Antibody Fv changes against ribosome-binding factor A

The target is ribosome-binding factor A from Chlorobaculum parvum: MSIRTEKVASLLQRELSAIFEKELPRSGPLATVTEVKVTADLGIARVYVSIIGSEAQRAELMEFLHTETKALRKILSSKIRNQFRRIPELEFYEDRLFEQANRIEELLKSVRRGPAEEQL

The starting Fv, numbered sequentially along each chain: VH: QVQLVQSGAEVKKPGASVKVSCKASGYTRPLEFVNWMRQAPGQGLEWMGWIKIVDGTTKYADKFQGRVTFTLDTSISTAYMELSRLRSDDTAVYYCARGTPLYFFLEYWGQGTLVTVSS VL: DVVMTQSPLSLPVTLGQPASISCRSSQSLVDKYGNTYLHWYLQKPGQSPQLLIYKASNRASGVPDRFSGSGSGTDFTLKISRVEAEDVGVYYCMQSLGGSFTFGQGTKLEIK

Backbone model:
Amino acid sequence: MSIRTEKVASLLQRELSAIFEKELPRSGPLATVTEVKVTADLGIARVYVSIIGSEAQRAELMEFLHTETKALRKILSSKIRNQFRRIPELEFYEDRLFEQANRIEELLKSVRRGPAEEQL
Amino acid sequence: QVQLVQSGAEVKKPGASVKVSCKASGYTRPLEFVNWMRQAPGQGLEWMGWIKIVDGTTKYADKFQGRVTFTLDTSISTAYMELSRLRSDDTAVYYCARGTPLYFFLEYWGQGTLVTVSS
Amino acid sequence: DVVMTQSPLSLPVTLGQPASISCRSSQSLVDKYGNTYLHWYLQKPGQSPQLLIYKASNRASGVPDRFSGSGSGTDFTLKISRVEAEDVGVYYCMQSLGGSFTFGQGTKLEIK
Repeated sequence: MSIRTEKVASLLQRELSAIFEKELPRSGPLATVTEVKVTADLGIARVYVSIIGSEAQRAELMEFLHTETKALRKILSSKIRNQFRRIPELEFYEDRLFEQANRIEELLKSVRRGPAEEQL
Repeated sequence: QVQLVQSGAEVKKPGASVKVSCKASGYTRPLEFVNWMRQAPGQGLEWMGWIKIVDGTTKYADKFQGRVTFTLDTSISTAYMELSRLRSDDTAVYYCARGTPLYFFLEYWGQGTLVTVSS
Repeated sequence: DVVMTQSPLSLPVTLGQPASISCRSSQSLVDKYGNTYLHWYLQKPGQSPQLLIYKASNRASGVPDRFSGSGSGTDFTLKISRVEAEDVGVYYCMQSLGGSFTFGQGTKLEIK
């Protein structure tokens, strides 16, 4: 990613994080923008979101983000139009890195328990 | 803190229209919607529809389709409900309420506006 | 159309005693992900409605823990463990699945 795309991605991450904090209800699951990846032509911003909540809550929030993508881009545009001639289209993805790490840890526990029990 | 302040009571004749305002006196969230409900004297709550703040997209309950119009003036943080061709059974307290289409519940309510329709 | 039916419609209760209000829908209020779209509101005398419970069982901010909600699918219950004088008013359940809203008829809670 170029220095220009990295600066755009950093700005978008900061502004989308502020939008999430302001717009999402406090009663819902914790949602965090963990990364933004911008295409070289600045046409698309891929936004990765980590969500702490039940499977149902995560699915509900991701569906909301997909449904409201145009609205979120409109809000973002109104906040940064002084800095950009045209902002990228937004695409939202769930970042399951924390869940992935937990699954690896559980697999490591099962391997350790099995070999350790046999080695005694 | 968000407060919703509605316009004052109105008395109308049958066949007229009424326009009720609902002003948010604090922070507004473009992703929220403003819902409209009414409550006839001694009766329960009835949902009339909503308008989404960010783009003005509306949904009207079937009963009111064709008679009700929701509008926004975002420069003054105000939503409007206009009900036309009034009848005596439109006499009610009209409420605005704000919520998010994420969860579809109504967190903040206005104080209500009494509309009386009588000849 | 979803029909919401509350019972009882009138509920006289002695102070300090428990109260229970039932709400039934004509169809399931659970979405494809398992989220439930049933909410409870209280309208105290002379006031606007206020949110008590959202998504069947979650207390709204500032709501005392003597209020609890339960149920799933089509049958829901609001419970008050010990009724206080400030709990007087009309209780409404509301469904919001699919973005169209329907209120129950209301249950009037009174101190006897």

All structures and binding outcomes described here come from computation, not measurement.

Mutant 1 has three VH changes: glutamate in place of Pro30, arginine in place of Lys52 and glutamate in place of Tyr103. It outperforms the starting Fv in silico and becomes the parent sequence. Glu30 still touches target Ile75 and adds a backbone hydrogen bond to target Glu23, while Arg52 preserves the salt bridge to target Glu68. Glu103 trades packing against target Pro25, Gly28 and Glu60 for a hydrogen bond to target Ser27. The new polar contacts may help, but no single change can take the credit.

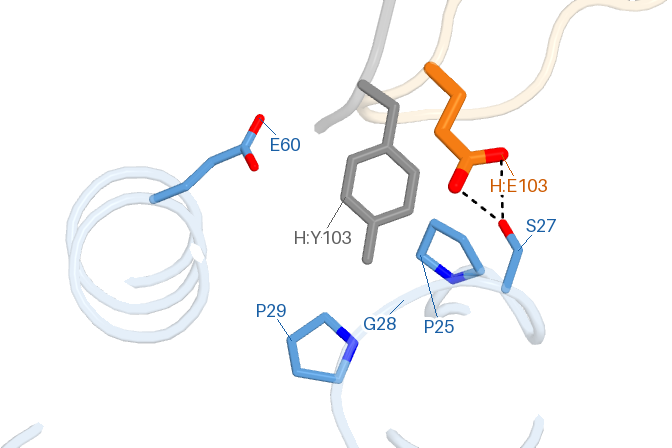
Glutamate (orange) in place of VH Tyr103 (gray), with target residues including Pro25, Ser27 and Glu60 in blue. Dashes in these pictures mark polar contacts in a single prediction; some don't hold up in repeat predictions, and the text doesn't count them.

Mutant 2 puts tryptophan in place of Asp55, threonine in place of Pro101 and valine in place of Leu102, all in VH. Predicted binding is reduced. Trp55 gains contacts with target Lys70, Ala71 and Lys74, and Val102 keeps the leucine's partners. However, Thr101 largely loses proline's contact with target Phe64, and VH Val54 leaves target Ile75. These hydrophobic losses may outweigh the added surface.

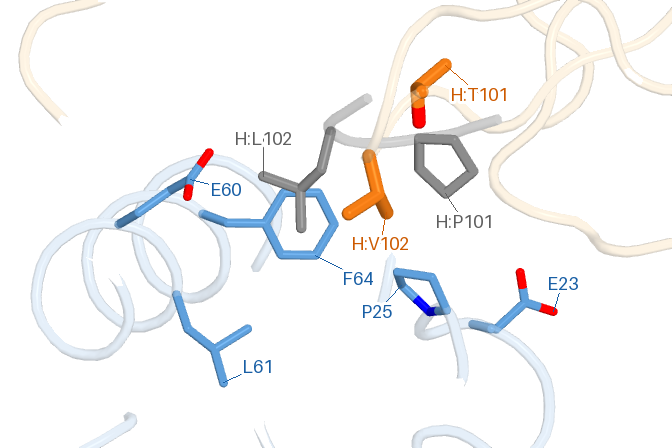
Valine and threonine in place of VH Leu102 and Pro101, near target Pro25 and Phe64.

With glutamine in place of VH Arg29, histidine in place of VL Lys32 and phenylalanine in place of VL Tyr33, mutant 3 is inferior by the score. Gln29 still bonds to the target backbone. At target Glu63, though, the lysine's salt bridge becomes a hydrogen bond and the tyrosine's hydrogen bond disappears. Weaker pairing with this acid is a plausible cause.

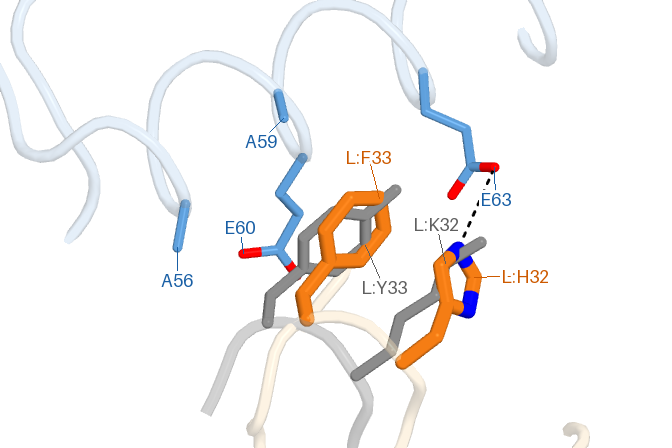
Phenylalanine and histidine in place of VL Tyr33 and Lys32, near target Glu60 and Glu63.

Mutant 4 carries lysine in place of VH Leu102. Predicted binding is essentially unchanged, so the parent sequence stays. Like leucine, lysine lies against target Pro25 and Phe64, and it also reaches target Glu60. Its long hydrocarbon stem can apparently do much of a hydrophobic residue's work.

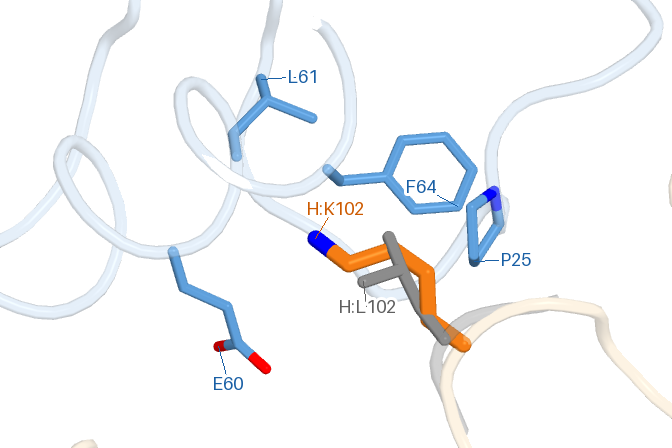
Lysine in place of VH Leu102, among target Pro25, Glu60, Leu61 and Phe64.

Lysine in place of VH Thr28 gives mutant 5, which scores about level with the parent sequence and is not kept. Threonine bonds to target Lys22 through its backbone, whereas lysine only grazes that residue. Neighboring VH Tyr27 gains a bond to the backbone of target Glu23, which may compensate.

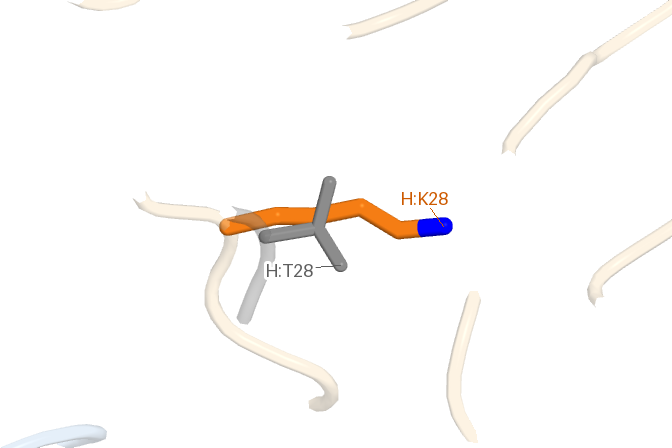
Lysine in place of VH Thr28, with no target residue near enough to draw.

Mutant 6, with serine in place of VH Val54, underperforms in silico. The backbone hydrogen bond to target Lys74 survives, but valine's packing against target Ala71 and Ile75 is gone. Serine is probably too small and polar to cover this nonpolar patch of helix.

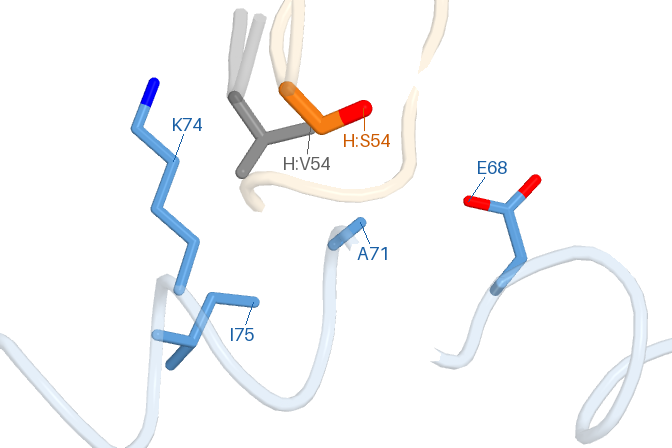
Serine in place of VH Val54, facing target Ala71, Lys74 and Ile75.

Mutant 7 combines lysine in place of VH Arg52, arginine in place of VH Leu102 and phenylalanine in place of VL Tyr33. Predicted binding is about the same, and the parent sequence is retained. Either base at VH position 52 pairs with target Glu68. Phe33 cannot hydrogen-bond to target Glu63, but Arg102 leaves target Pro25 and forms a salt bridge with that same acid, possibly offsetting the loss.

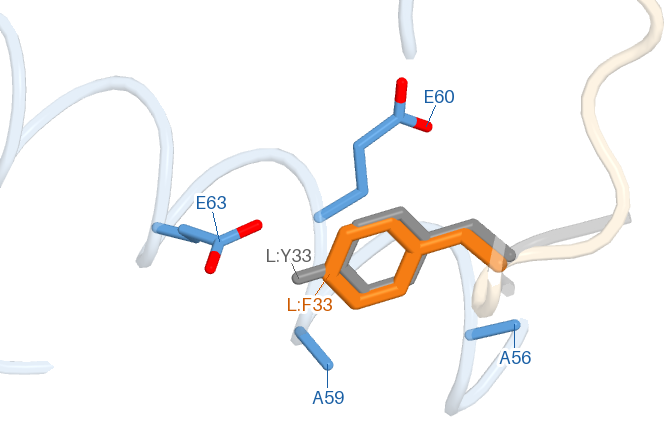
Phenylalanine in place of VL Tyr33, beside target Ala59, Glu60 and Glu63.

Mutant 8 has leucine in place of VH Glu30, lysine in place of VH Leu102 and histidine in place of VL Tyr33. The combination is predicted to diminish binding. Leu30 keeps the glutamate's contacts. Lys102 forms a salt bridge with target Glu60 but loses target Pro25 and Phe64, and His33 holds target Glu63 while losing target Ala56, Ala59 and Glu60. The new charge pair may not repay so much lost packing.

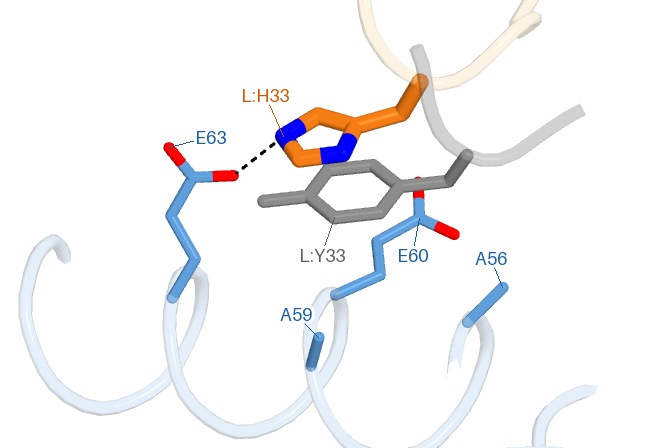
Histidine in place of VL Tyr33, with target Ala56, Ala59, Glu60 and Glu63.

Histidine in place of VH Glu30, tyrosine in place of VL Asn35 and glutamine in place of VL Tyr54 make mutant 9, which scores below the parent sequence. His30 and Tyr35 keep the old contacts and add more with target Glu23 and Glu60, respectively. Gln54 loses only a marginal touch on target Ser27. Despite small losses nearby, the contacts do not clearly explain the result.

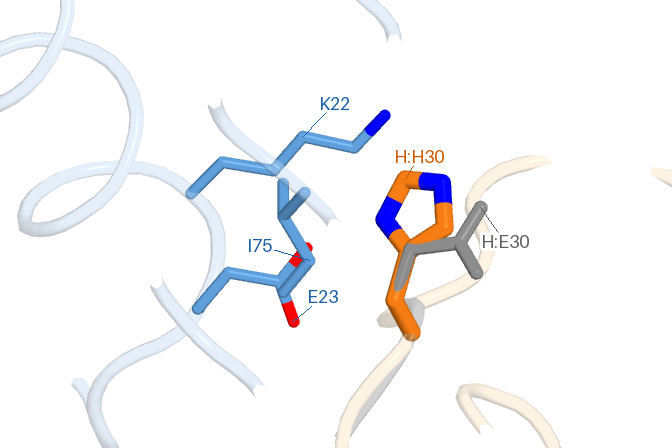
Histidine in place of VH Glu30, near target Lys22, Glu23 and Ile75.

Mutant 10 has only histidine in place of VL Tyr33, and predicted binding is reduced. Histidine still hydrogen-bonds to target Glu63 but no longer packs against it or target Ala56. Since phenylalanine is tolerated within mutant 7, the larger ring's coverage of this helix may matter more than the hydrogen bond.

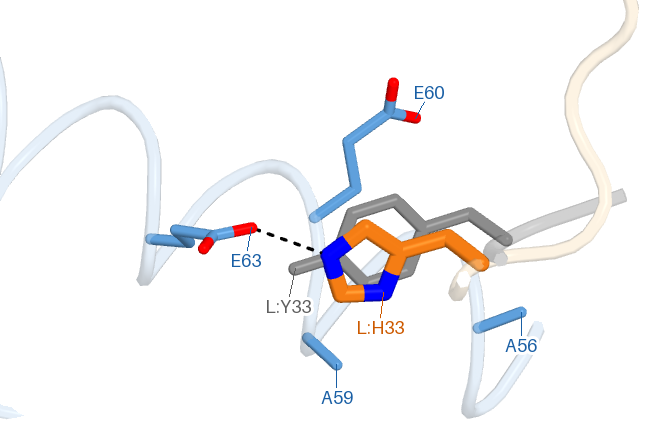
Histidine in place of VL Tyr33, facing target Ala56, Ala59, Glu60 and Glu63.

Mutant 11 puts histidine in place of VH Thr100. This change is predicted to boost binding and joins the parent sequence. Threonine makes no consistent target contact, whereas histidine hydrogen-bonds to the backbone of target Glu23 and rests against target Pro25 and Phe64. A ring with polar nitrogens seems well suited to a spot where exposed backbone adjoins nonpolar side chains.

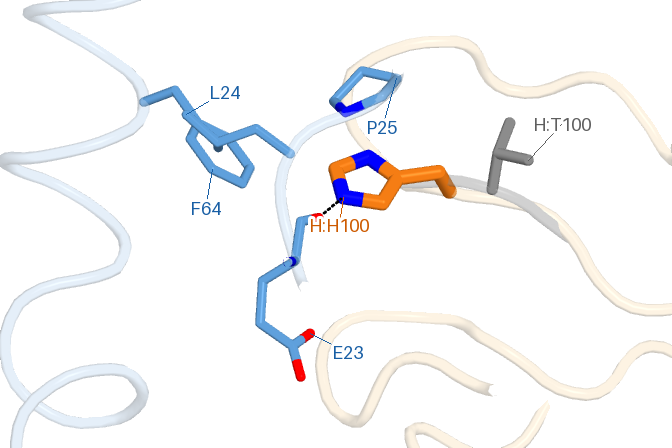
Histidine in place of VH Thr100, among target Glu23, Leu24, Pro25 and Phe64.

Mutant 12 introduces tryptophan in place of VH Tyr27, aspartate in place of VH Thr28 and arginine in place of VL Tyr33. It underperforms the new parent sequence in silico. Arg33 forms a salt bridge with target Glu63, and the Asp28 backbone bonds to target Lys22. Yet Trp27 gives up tyrosine's hydrogen bond and most of its packing at that lysine, and VH Val54 loses target Ala71 and Lys74. Those losses may dominate.

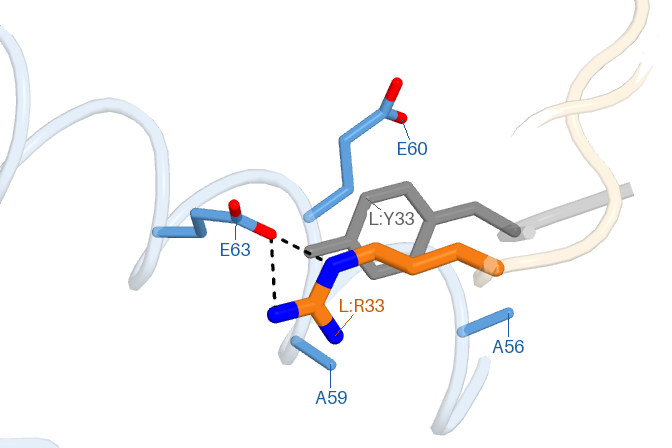
Arginine in place of VL Tyr33, beside target Ala59, Glu60 and Glu63.

With tyrosine in place of VH Pro101, tryptophan in place of VH Leu102 and aspartate in place of VL Tyr33, mutant 13 is far inferior by the score. The two new rings add contacts with target Glu68 and Leu61, but VH His100 loses its hold on the target, perhaps through crowding. Asp33 replaces aromatic packing with a negative charge beside target Glu60 and Glu63, where repulsion is likely.

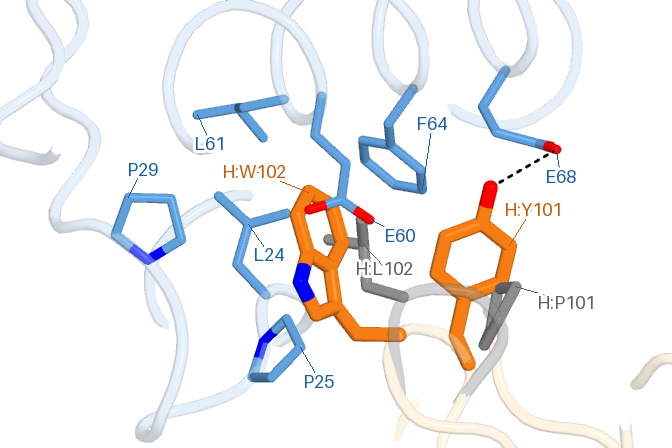
Tryptophan and tyrosine in place of VH Leu102 and Pro101, near target Pro25, Leu61, Phe64 and Glu68.

Mutant 14 has methionine in place of VH Pro101, lysine in place of VH Leu102 and glutamine in place of VL Gly98. Predicted binding is slightly improved, making this the parent sequence. Met101 lies against target Glu68, where proline met target Phe64. Lys102 keeps leucine's packing, adds target Leu61 and forms a salt bridge with target Glu60, while Gln98 makes no lasting contact. Packing combined with charge pairing may help, although lysine alone brings no gain in mutant 4.

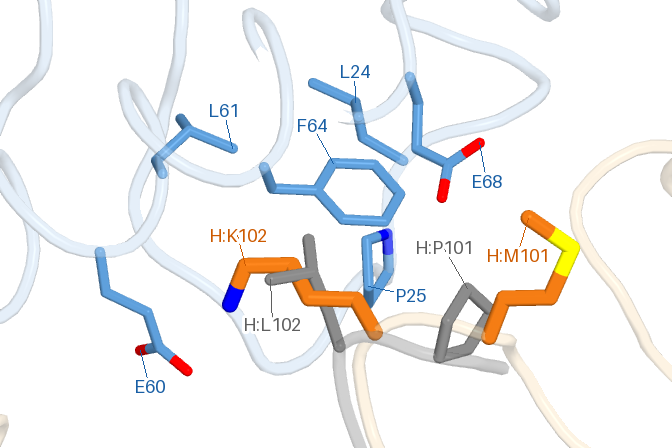
Lysine and methionine in place of VH Leu102 and Pro101, near target Glu60, Phe64 and Glu68.

Mutant 15 carries tyrosine in place of VH Phe105, leucine in place of VL Val30 and proline in place of VL Ser100. Together they are predicted to diminish binding. None of these positions engages the target firmly before or after, though Tyr105 brushes target Arg26 and Ser27. The effect may be indirect: VH His100 loses its hydrogen bond, and VH Met101 shifts from target Glu68 toward target Pro25.

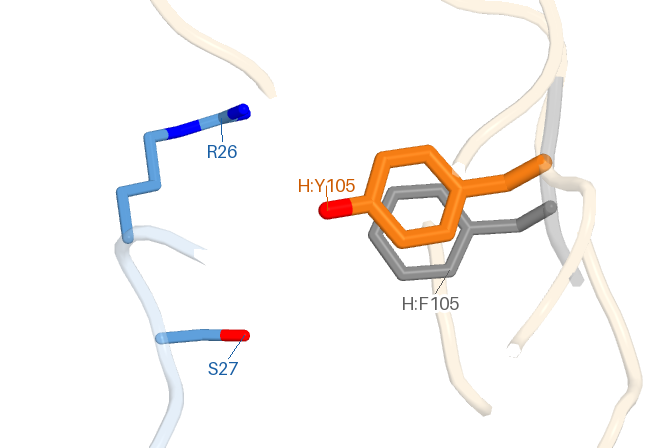
Tyrosine in place of VH Phe105, with target Arg26 and Ser27.

In mutant 16, VH has serine in place of Val34, alanine in place of Gly99 and arginine in place of Phe104. Predicted binding is greatly reduced. None of the original residues contacts the target consistently, and the mutant complex is too uncertain for its contacts to be read. These residues may support the binding loops from within.

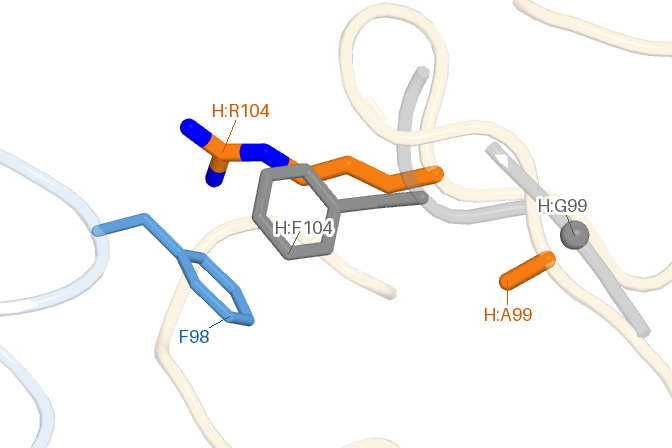
Arginine and alanine in place of VH Phe104 and Gly99, with the old binder overlaid on the new pose and target Phe98 drawn.

Mutant 17 puts leucine in place of Val54, arginine in place of Asp55 and isoleucine in place of Met101, all in VH. It roughly matches the parent sequence in silico and is not adopted. Leu54 keeps valine's contacts and adds packing against target Lys74. Arg55 gains a salt bridge to target Glu68 and a bond to the backbone of target Thr67, and Ile101 adds target Phe64. VH Lys102 loses target Leu61, but it is unclear why the additions bring no net gain.

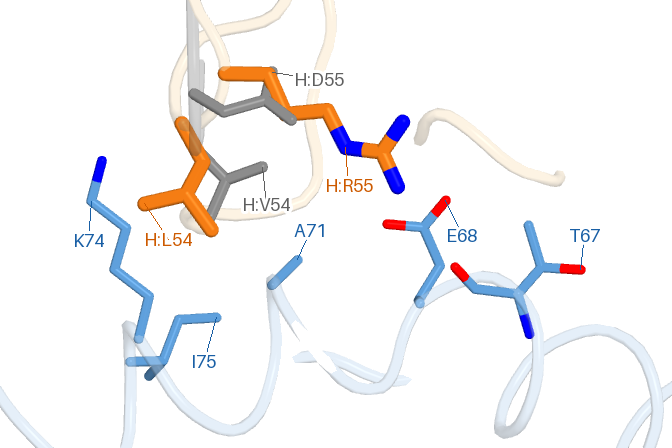
Leucine and arginine in place of VH Val54 and Asp55, near target Thr67, Glu68, Lys74 and Ile75.

The best design overall is mutant 14, which is far superior to the starting Fv by the score and has a confidently modelled interface. It carries VH Glu30, Arg52, His100, Met101, Lys102 and Glu103, plus VL Gln98.

Its sequence is: VH: QVQLVQSGAEVKKPGASVKVSCKASGYTRELEFVNWMRQAPGQGLEWMGWIRIVDGTTKYADKFQGRVTFTLDTSISTAYMELSRLRSDDTAVYYCARGHMKEFFLEYWGQGTLVTVSS VL: DVVMTQSPLSLPVTLGQPASISCRSSQSLVDKYGNTYLHWYLQKPGQSPQLLIYKASNRASGVPDRFSGSGSGTDFTLKISRVEAEDVGVYYCMQSLQGSFTFGQGTKLEIK

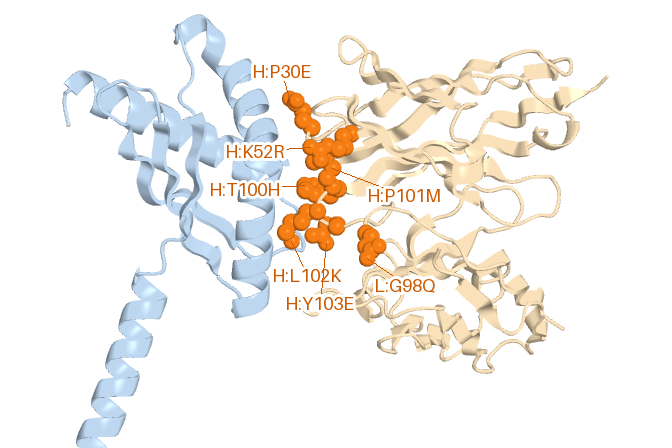
The final complex, with the target pale blue, the Fv pale orange and side chains that differ from the start as orange spheres.

Against this target, the predictions favor covering nonpolar patches while pairing the acids around them. VH Leu31 lies against target Phe64 and Ile75, and VH position 54 suits an aliphatic residue such as valine or leucine over target Ala71 and Ile75. Target Glu23 takes backbone hydrogen bonds from VH positions 30 and 31. Histidine at VH position 100, the only change shown to help by itself, bonds to that glutamate's backbone and touches target Pro25.

Along the acidic helix, the favored partners are arginine or lysine at VH position 52 for target Glu68, VL Lys32 for target Glu63, and a large aromatic ring, preferably tyrosine, at VL position 33. VH position 102 suits a side chain that packs between target Pro25 and Phe64, and lysine there can also pair with target Glu60.

The predictions argue against serine at VH position 54 and histidine at VL position 33. Less directly, the combined changes caution against an acid at VL position 33, paired bulky rings at VH positions 101 and 102, and disturbing residues that may support the loops, such as VH Val34, Gly99 and Phe104.